# A minibinder against an NHL repeat protein from Adineta steineri

A leucine on a loop of the target meets the starting binder where its strand, loop and helix side chains converge. The target is an NHL repeat containing protein-like protein from Adineta steineri, and the binder is a 63-residue minibinder. All structures and binding effects described here come from computation rather than experiment.

Target sequence: MNVSSSCSDLFVDINNTLYCSIPQHQVLKRSLNDSVIASNRVAAGTGKGGSASNQLGGPRGIFVNVNLDLYVADFFNHRVQLFQSGESKGITVAGSESLNPTITLRLPTGIILDAEKYLFIVDQGKSRIVSSGLNGFRCLVGCYGKGSQSNQLNNPSSLSFDRYGNMFVTDQYNDRIQKFLLMKDSFGKLKKS

Starting binder: MKIDDDRLEIVSGGKVALILERVGKGRYKLTFPAQGISAELSKSAAEAAVKKAMEFFEKEERR

A model of the two together, with the target as the first chain:
Amino acid sequence: MNVSSSCSDLFVDINNTLYCSIPQHQVLKRSLNDSVIASNRVAAGTGKGGSASNQLGGPRGIFVNVNLDLYVADFFNHRVQLFQSGESKGITVAGSESLNPTITLRLPTGIILDAEKYLFIVDQGKSRIVSSGLNGFRCLVGCYGKGSQSNQLNNPSSLSFDRYGNMFVTDQYNDRIQKFLLMKDSFGKLKKS
Amino acid sequence: MKIDDDRLEIVSGGKVALILERVGKGRYKLTFPAQGISAELSKSAAEAAVKKAMEFFEKEERR
Repeated sequence: MNVSSSCSDLFVDINNTLYCSIPQHQVLKRSLNDSVIASNRVAAGTGKGGSASNQLGGPRGIFVNVNLDLYVADFFNHRVQLFQSGESKGITVAGSESLNPTITLRLPTGIILDAEKYLFIVDQGKSRIVSSGLNGFRCLVGCYGKGSQSNQLNNPSSLSFDRYGNMFVTDQYNDRIQKFLLMKDSFGKLKKS
Repeated sequence: MKIDDDRLEIVSGGKVALILERVGKGRYKLTFPAQGISAELSKSAAEAAVKKAMEFFEKEERR
């Protein structure tokens, strides 16, 4: 019997596997080939909330790369975890417990990797967007506090890129979607137009 | 891919494979009935998920 699940985030990978982060501290997966009676499989998390490497706390944003590695915004643990295919233990790739951290996170939600494998994170609790780069993670947008100005965000929830590489951010508490033009410098920095 | 209507259904193999519904300004509910999975997503996230899923369903129609 198939049990319906309401996802915090949903992702379809290159192998047509559907991923669903749920409040019950897991990311579930199913093939688009699966029949109605197939059960959900676990992609990450034990189902018991916590901060161990195999646990999650209210996962939000998810992303699956071409190698089928799963990135999870581990919202209540203030980190982004990477679960390599077949592994139950995650690796912290962003947050205070990551290797050589340059930033801290607070309640991260949206995540995405670009074509150059740089990781972009909606750091919701700090109302900003951060990204990885050559010298570690740095703030891109919203770096001087929350607000409603054109260079500010308020409780952003998600981000995406269009085909031209422009970044769109759901600026939840300002009731708007903000567009940021890609103006690469030597550090891959984005710039609000 | 463009999401302009309040509701879109994609049929594959004679069954509804995907339902996309507008549930608010810039907010969409995406449902995969056969998988029993749904999510509320931004417009851009919904468009990305639907695009990938449609590529799969188009291949299935050719089998």

That leucine is target L32, and with target L10, V12 and L18 it forms a hydrophobic patch. The binder covers the patch with its third strand, the following loop and its helix, while its fourth strand pairs with the backbone of target S5 and C7. Each step changes the working design, the best binder up to that point.

## The helix and third strand

Step 1 is A49I, at a binder helix alanine that lightly touches target L10 and V12. Predicted binding is sharply reduced, and the alanine stays. The variant has no reliable bound pose, so I can only infer that a branched side chain is too bulky for this gap.

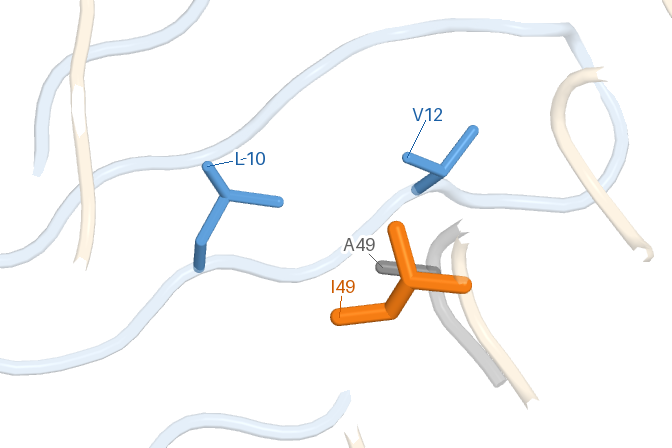
A49I overlaid on the earlier pose, with the old side chain gray, the new one orange and target L10 and V12 blue. Throughout, dashed lines are the polar contacts of just the one model drawn; the discussion ignores those that don't recur across predictions.

Step 2, F57Y, changes a phenylalanine farther along the helix that grazes target L32. The variant outperforms the start in silico and becomes the working design. The tyrosine touches that leucine just as lightly, so the contacts do not explain the gain.

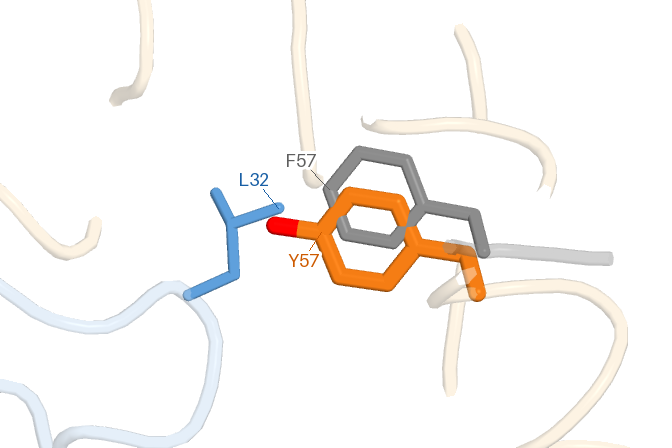
F57Y beside target L32.

Binder K52, also on the helix, rests against target V12, and step 3 makes the change K52E. This is predicted to impair binding severely, so the lysine is retained. No dependable pose emerges. Glutamate may offer the valine too little hydrocarbon, and its charge may be unwelcome near target D13.

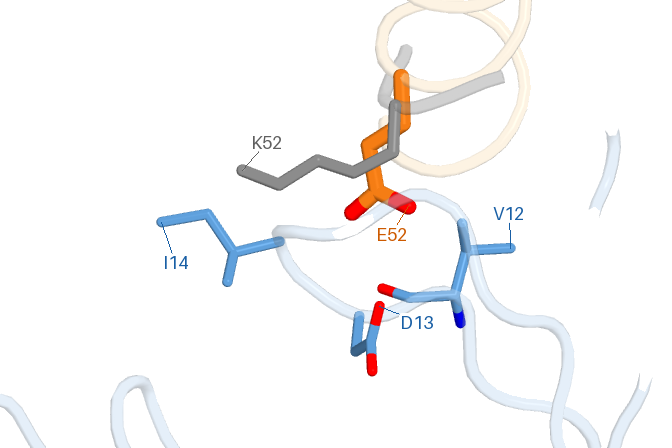
K52E overlaid on the earlier pose, with target V12, D13 and I14.

Step 4 is L30V + F32Y on the third strand, where binder L30 brushes target L10 and binder F32 nestles among target L10, L18 and L32. The modelled interface deteriorates badly, and both changes are dropped. The binder can no longer be placed with confidence. Burying a hydroxyl among leucines is a plausible cost, but the shorter valine could also contribute.

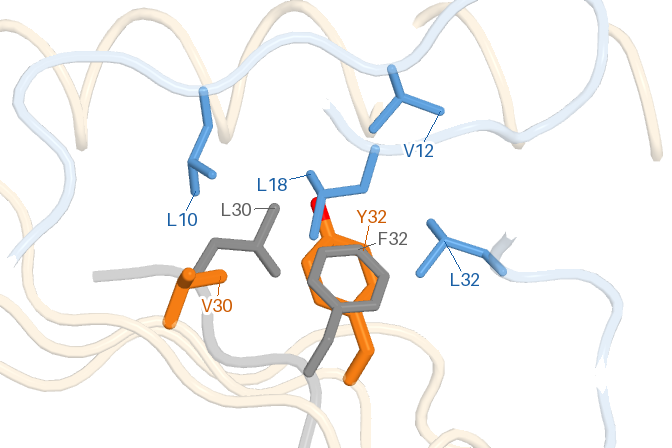
L30V + F32Y with target L10, V12, L18 and L32.

Back on the helix, step 5 makes A53T at an alanine in glancing contact with target L32. Predicted binding is reduced, and the change is discarded. Threonine keeps the light contact, but binder Q35 loses a hydrogen bond to the backbone of target S31. Perhaps the extra bulk nudges that stretch of the target away.

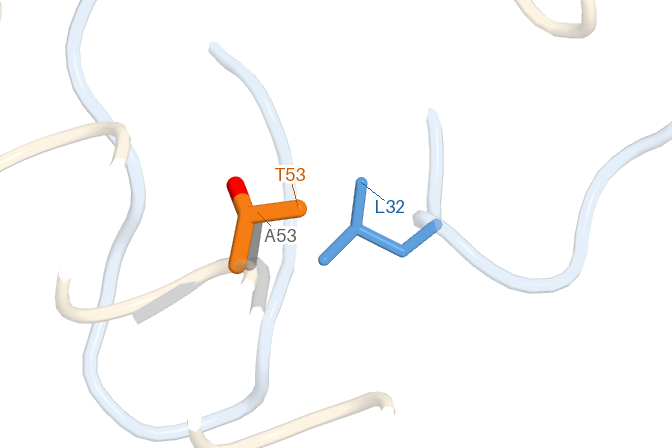
A53T next to target L32.

Step 6, A49F, returns to the alanine lying just over target L10 and V12. It underperforms by a wide margin in silico and is set aside. As with isoleucine, there is no trustworthy pose. Both replacements are hydrophobic, which suggests that the obstacle is lack of room.

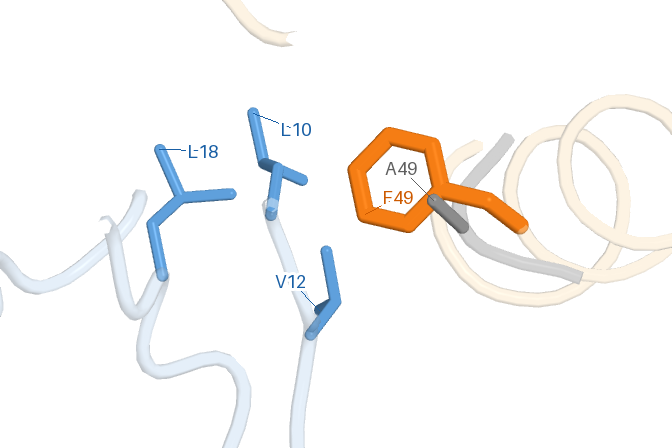
A49F overlaid on the earlier pose, with target L10, V12 and L18.

## The flank around target S158 and S160

Step 7 is R27E, at a third-strand arginine with no persistent target contact. Predicted binding is essentially unchanged, and the working design keeps arginine. Glutamate finds no lasting partner either, probably why reversing the charge matters so little.

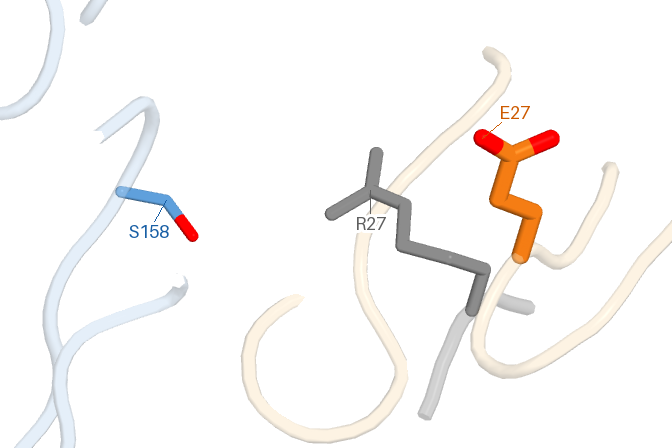
R27E with target S158.

In step 8, S42V replaces a binder loop serine that skims target S158. Predicted binding is greatly reduced, so the serine remains. Without a reliable pose the cause is uncertain, but valine may crowd the target or distort the turn into the helix.

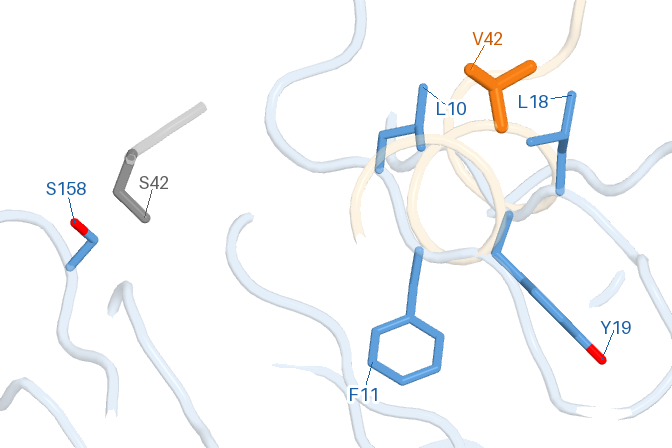
S42V overlaid on the earlier pose, with target L10, F11, L18, Y19 and S158.

Step 9, S44R, changes a serine near the start of the helix that hydrogen-bonds to target S160. The modelled interface holds about level, and the change is not adopted. Arginine lies against target S160 and F168, and this new packing may simply offset the lost hydrogen bond.

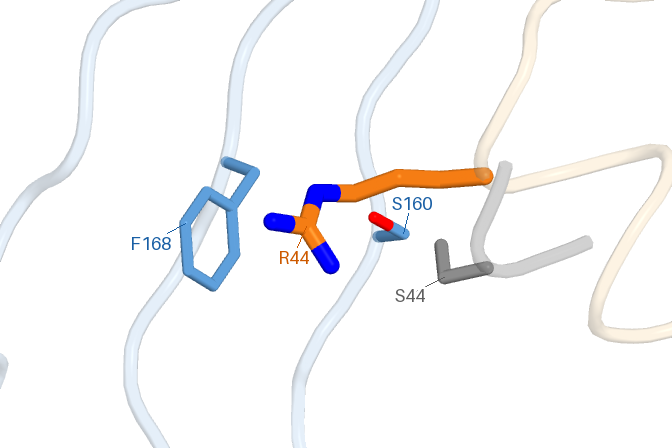
S44R with target S160 and F168.

## The third strand and its surroundings

Step 10 is A34R, in the loop after the third strand, where alanine makes only faint contact with target R30 and V36. Predicted binding is improved, and A34R joins F57Y in the working design. Arginine lightly touches the same residues plus target L32, and binder I37 regains the packing against target C7 that it has in the starting design. A small resettling of the loop may be responsible, since the arginine's own contacts are slight.

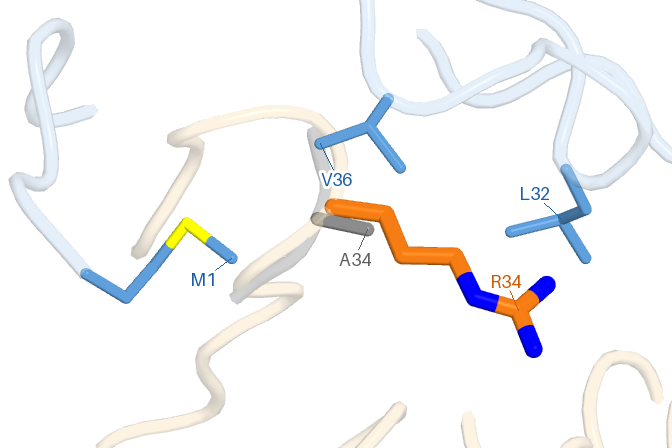
A34R with target M1, L32 and V36.

Step 11 makes L30I at the strand leucine that brushes target L10. The variant performs about equally in silico, and leucine stays. Isoleucine makes the same marginal contact, so branching near the backbone seems tolerable here. That turns suspicion toward F32Y in step 4, without proving it.

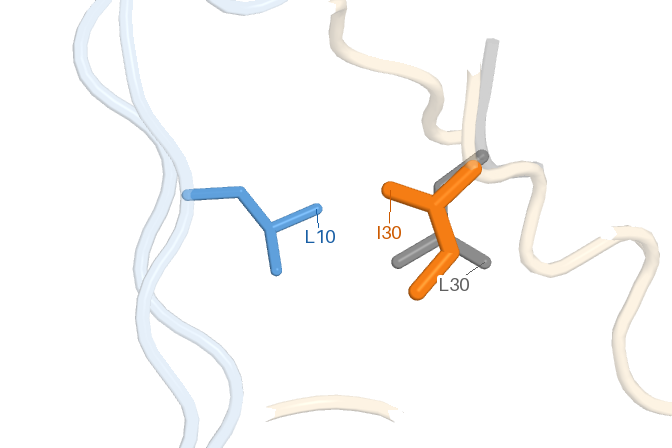
L30I beside target L10.

Step 12 combines G26D + S44M. The glycine, in the loop before the third strand, has no regular target contact, while the helix serine hydrogen-bonds to target S160. The modelled interface improves, and both changes are carried forward.

Binder D26 now hydrogen-bonds to target T170 and leans on I177, and binder M44 lies across target S160, D162 and F168. Aspartate plausibly anchors the loop, while flexible methionine can cover the aromatic ring without bringing arginine's charge. Neither change is tested alone, so the credit belongs to the pair.

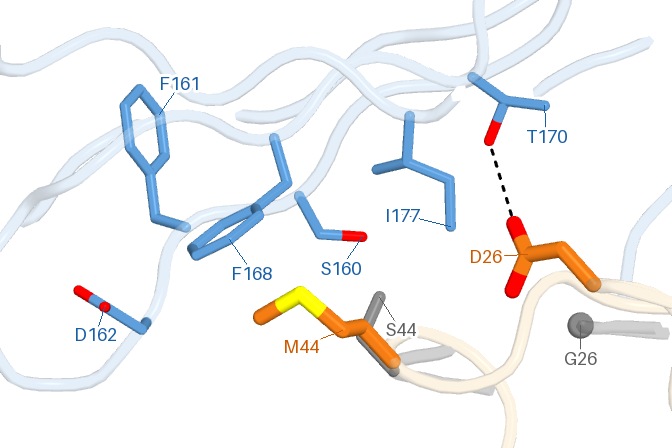
G26D + S44M with target S160, F161, D162, F168, T170 and I177.

## The fourth strand and the loop leading into it

Step 13, E40R, reverses the charge of a fourth-strand glutamate that just reaches target C7. It is predicted to impair binding and is not kept. Arginine preserves that slight contact, but hydrogen bonds vanish from binder K25 to the backbone of target D175 and from binder D26 to target T170. The effect looks indirect, perhaps through a shift of that binder loop.

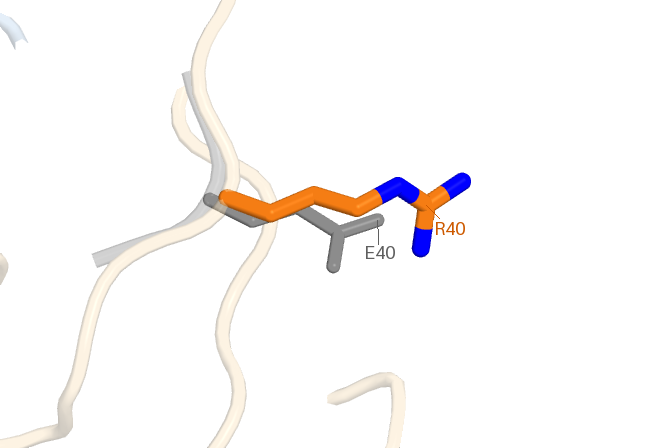
E40R, with no target residue near enough to draw.

Step 14 is P33I, at a loop proline that grazes target V36. Predicted binding stays much the same, and the proline is retained. Isoleucine has no consistent target contact, although binder F32 gains packing against target V12. This side chain is probably peripheral to the interface.

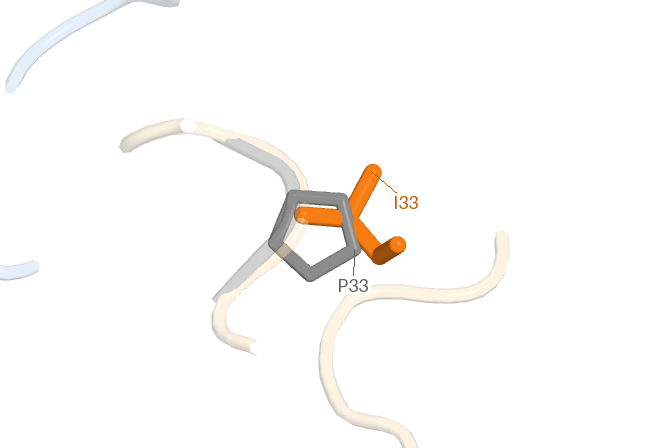
P33I, with no target residue within drawing range.

In step 15, S38L changes a fourth-strand serine whose backbone pairs with target S5 and C7. The variant underperforms in silico, leaving the working design as it is. The pairing survives and leucine adds packing against target V3 and S6, but binder K25 loses its salt bridge to target D175. The added packing apparently does not make up for the disturbance elsewhere.

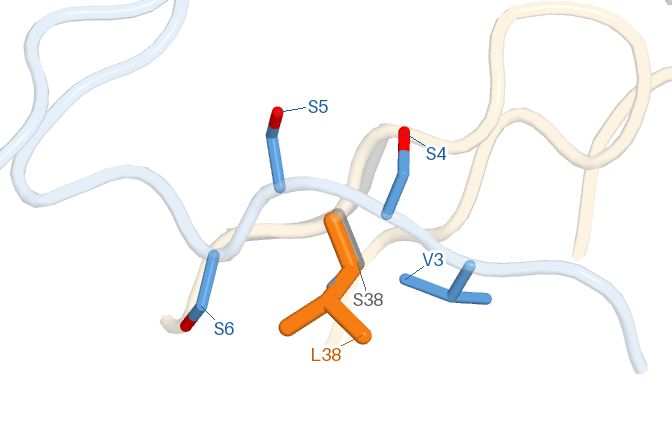
S38L with target V3, S4, S5 and S6.

Step 16 is Q35T. This loop glutamine sits against target L18, R30 and L32, hydrogen-bonds to the backbone of target S31, L32 and D34, and bonds through its own backbone to target R30. Predicted binding is steeply reduced, and glutamine stays. Threonine keeps only the contacts with target R30, and the salt bridge from binder K25 to target D175 is lost as well. Threonine is most likely too short to reach the backbone of the target loop.

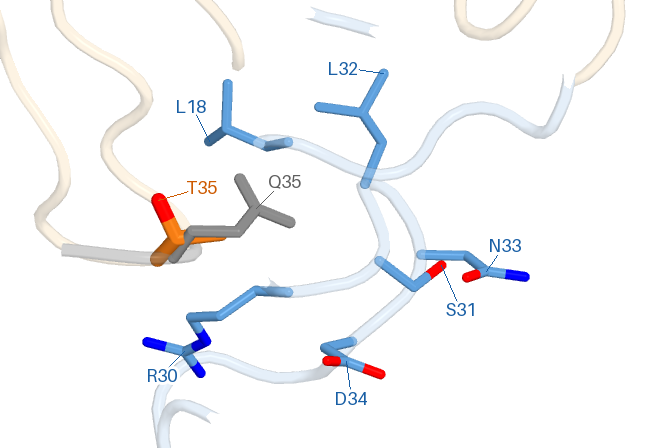
Q35T with target L18, R30, S31, L32, N33 and D34.

## The whole interface

The best design overall comes from step 12 and carries G26D + A34R + S44M + F57Y. It far outperforms the start in silico, and its interface is predicted with confidence.

Final binder: MKIDDDRLEIVSGGKVALILERVGKDRYKLTFPRQGISAELSKMAAEAAVKKAMEFYEKEERR

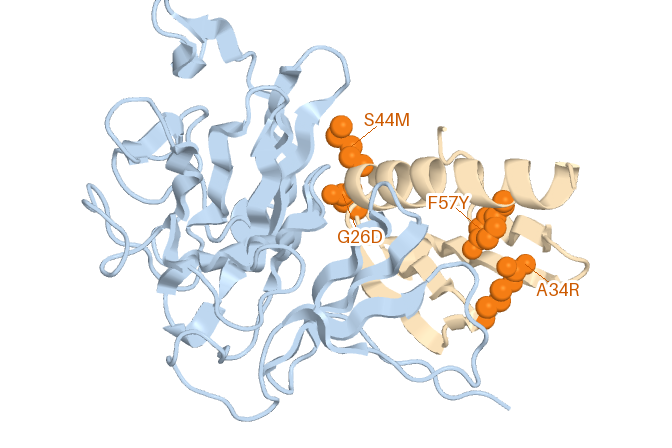
The final complex, with the target pale blue, the binder pale orange and the side chains that differ from the start as orange spheres.

The predictions favor a closely fitted hydrophobic center. Binder F32 covers target L10, L18 and L32, binder I37 meets target L18 and C20, binder A39 meets target C7 and L10, and binder F56 rests on target N16, L32 and N33. On the helix, they favor alanine at 49 and 53, tyrosine over phenylalanine at 57, and lysine over glutamate at 52, against target V12.

Around that center they favor well-placed polar contacts: glutamine at binder 35 to reach the backbone around target L32, and backbone pairing of binder G36 and S38 along target S5 to C7. In the final model, binder R34 also pairs its backbone with target V36. On the flank, binder K25 holds target D175, and aspartate at 26 and methionine at 44 are favored together, facing target T170 and F168 respectively.

The models are indifferent to the single changes tried at binder 27, 30 and 33. They argue against extra bulk at 38, 42, 49 and 53, charge reversal at 40 or 52, the L30V + F32Y pair, and shortening the glutamine at 35.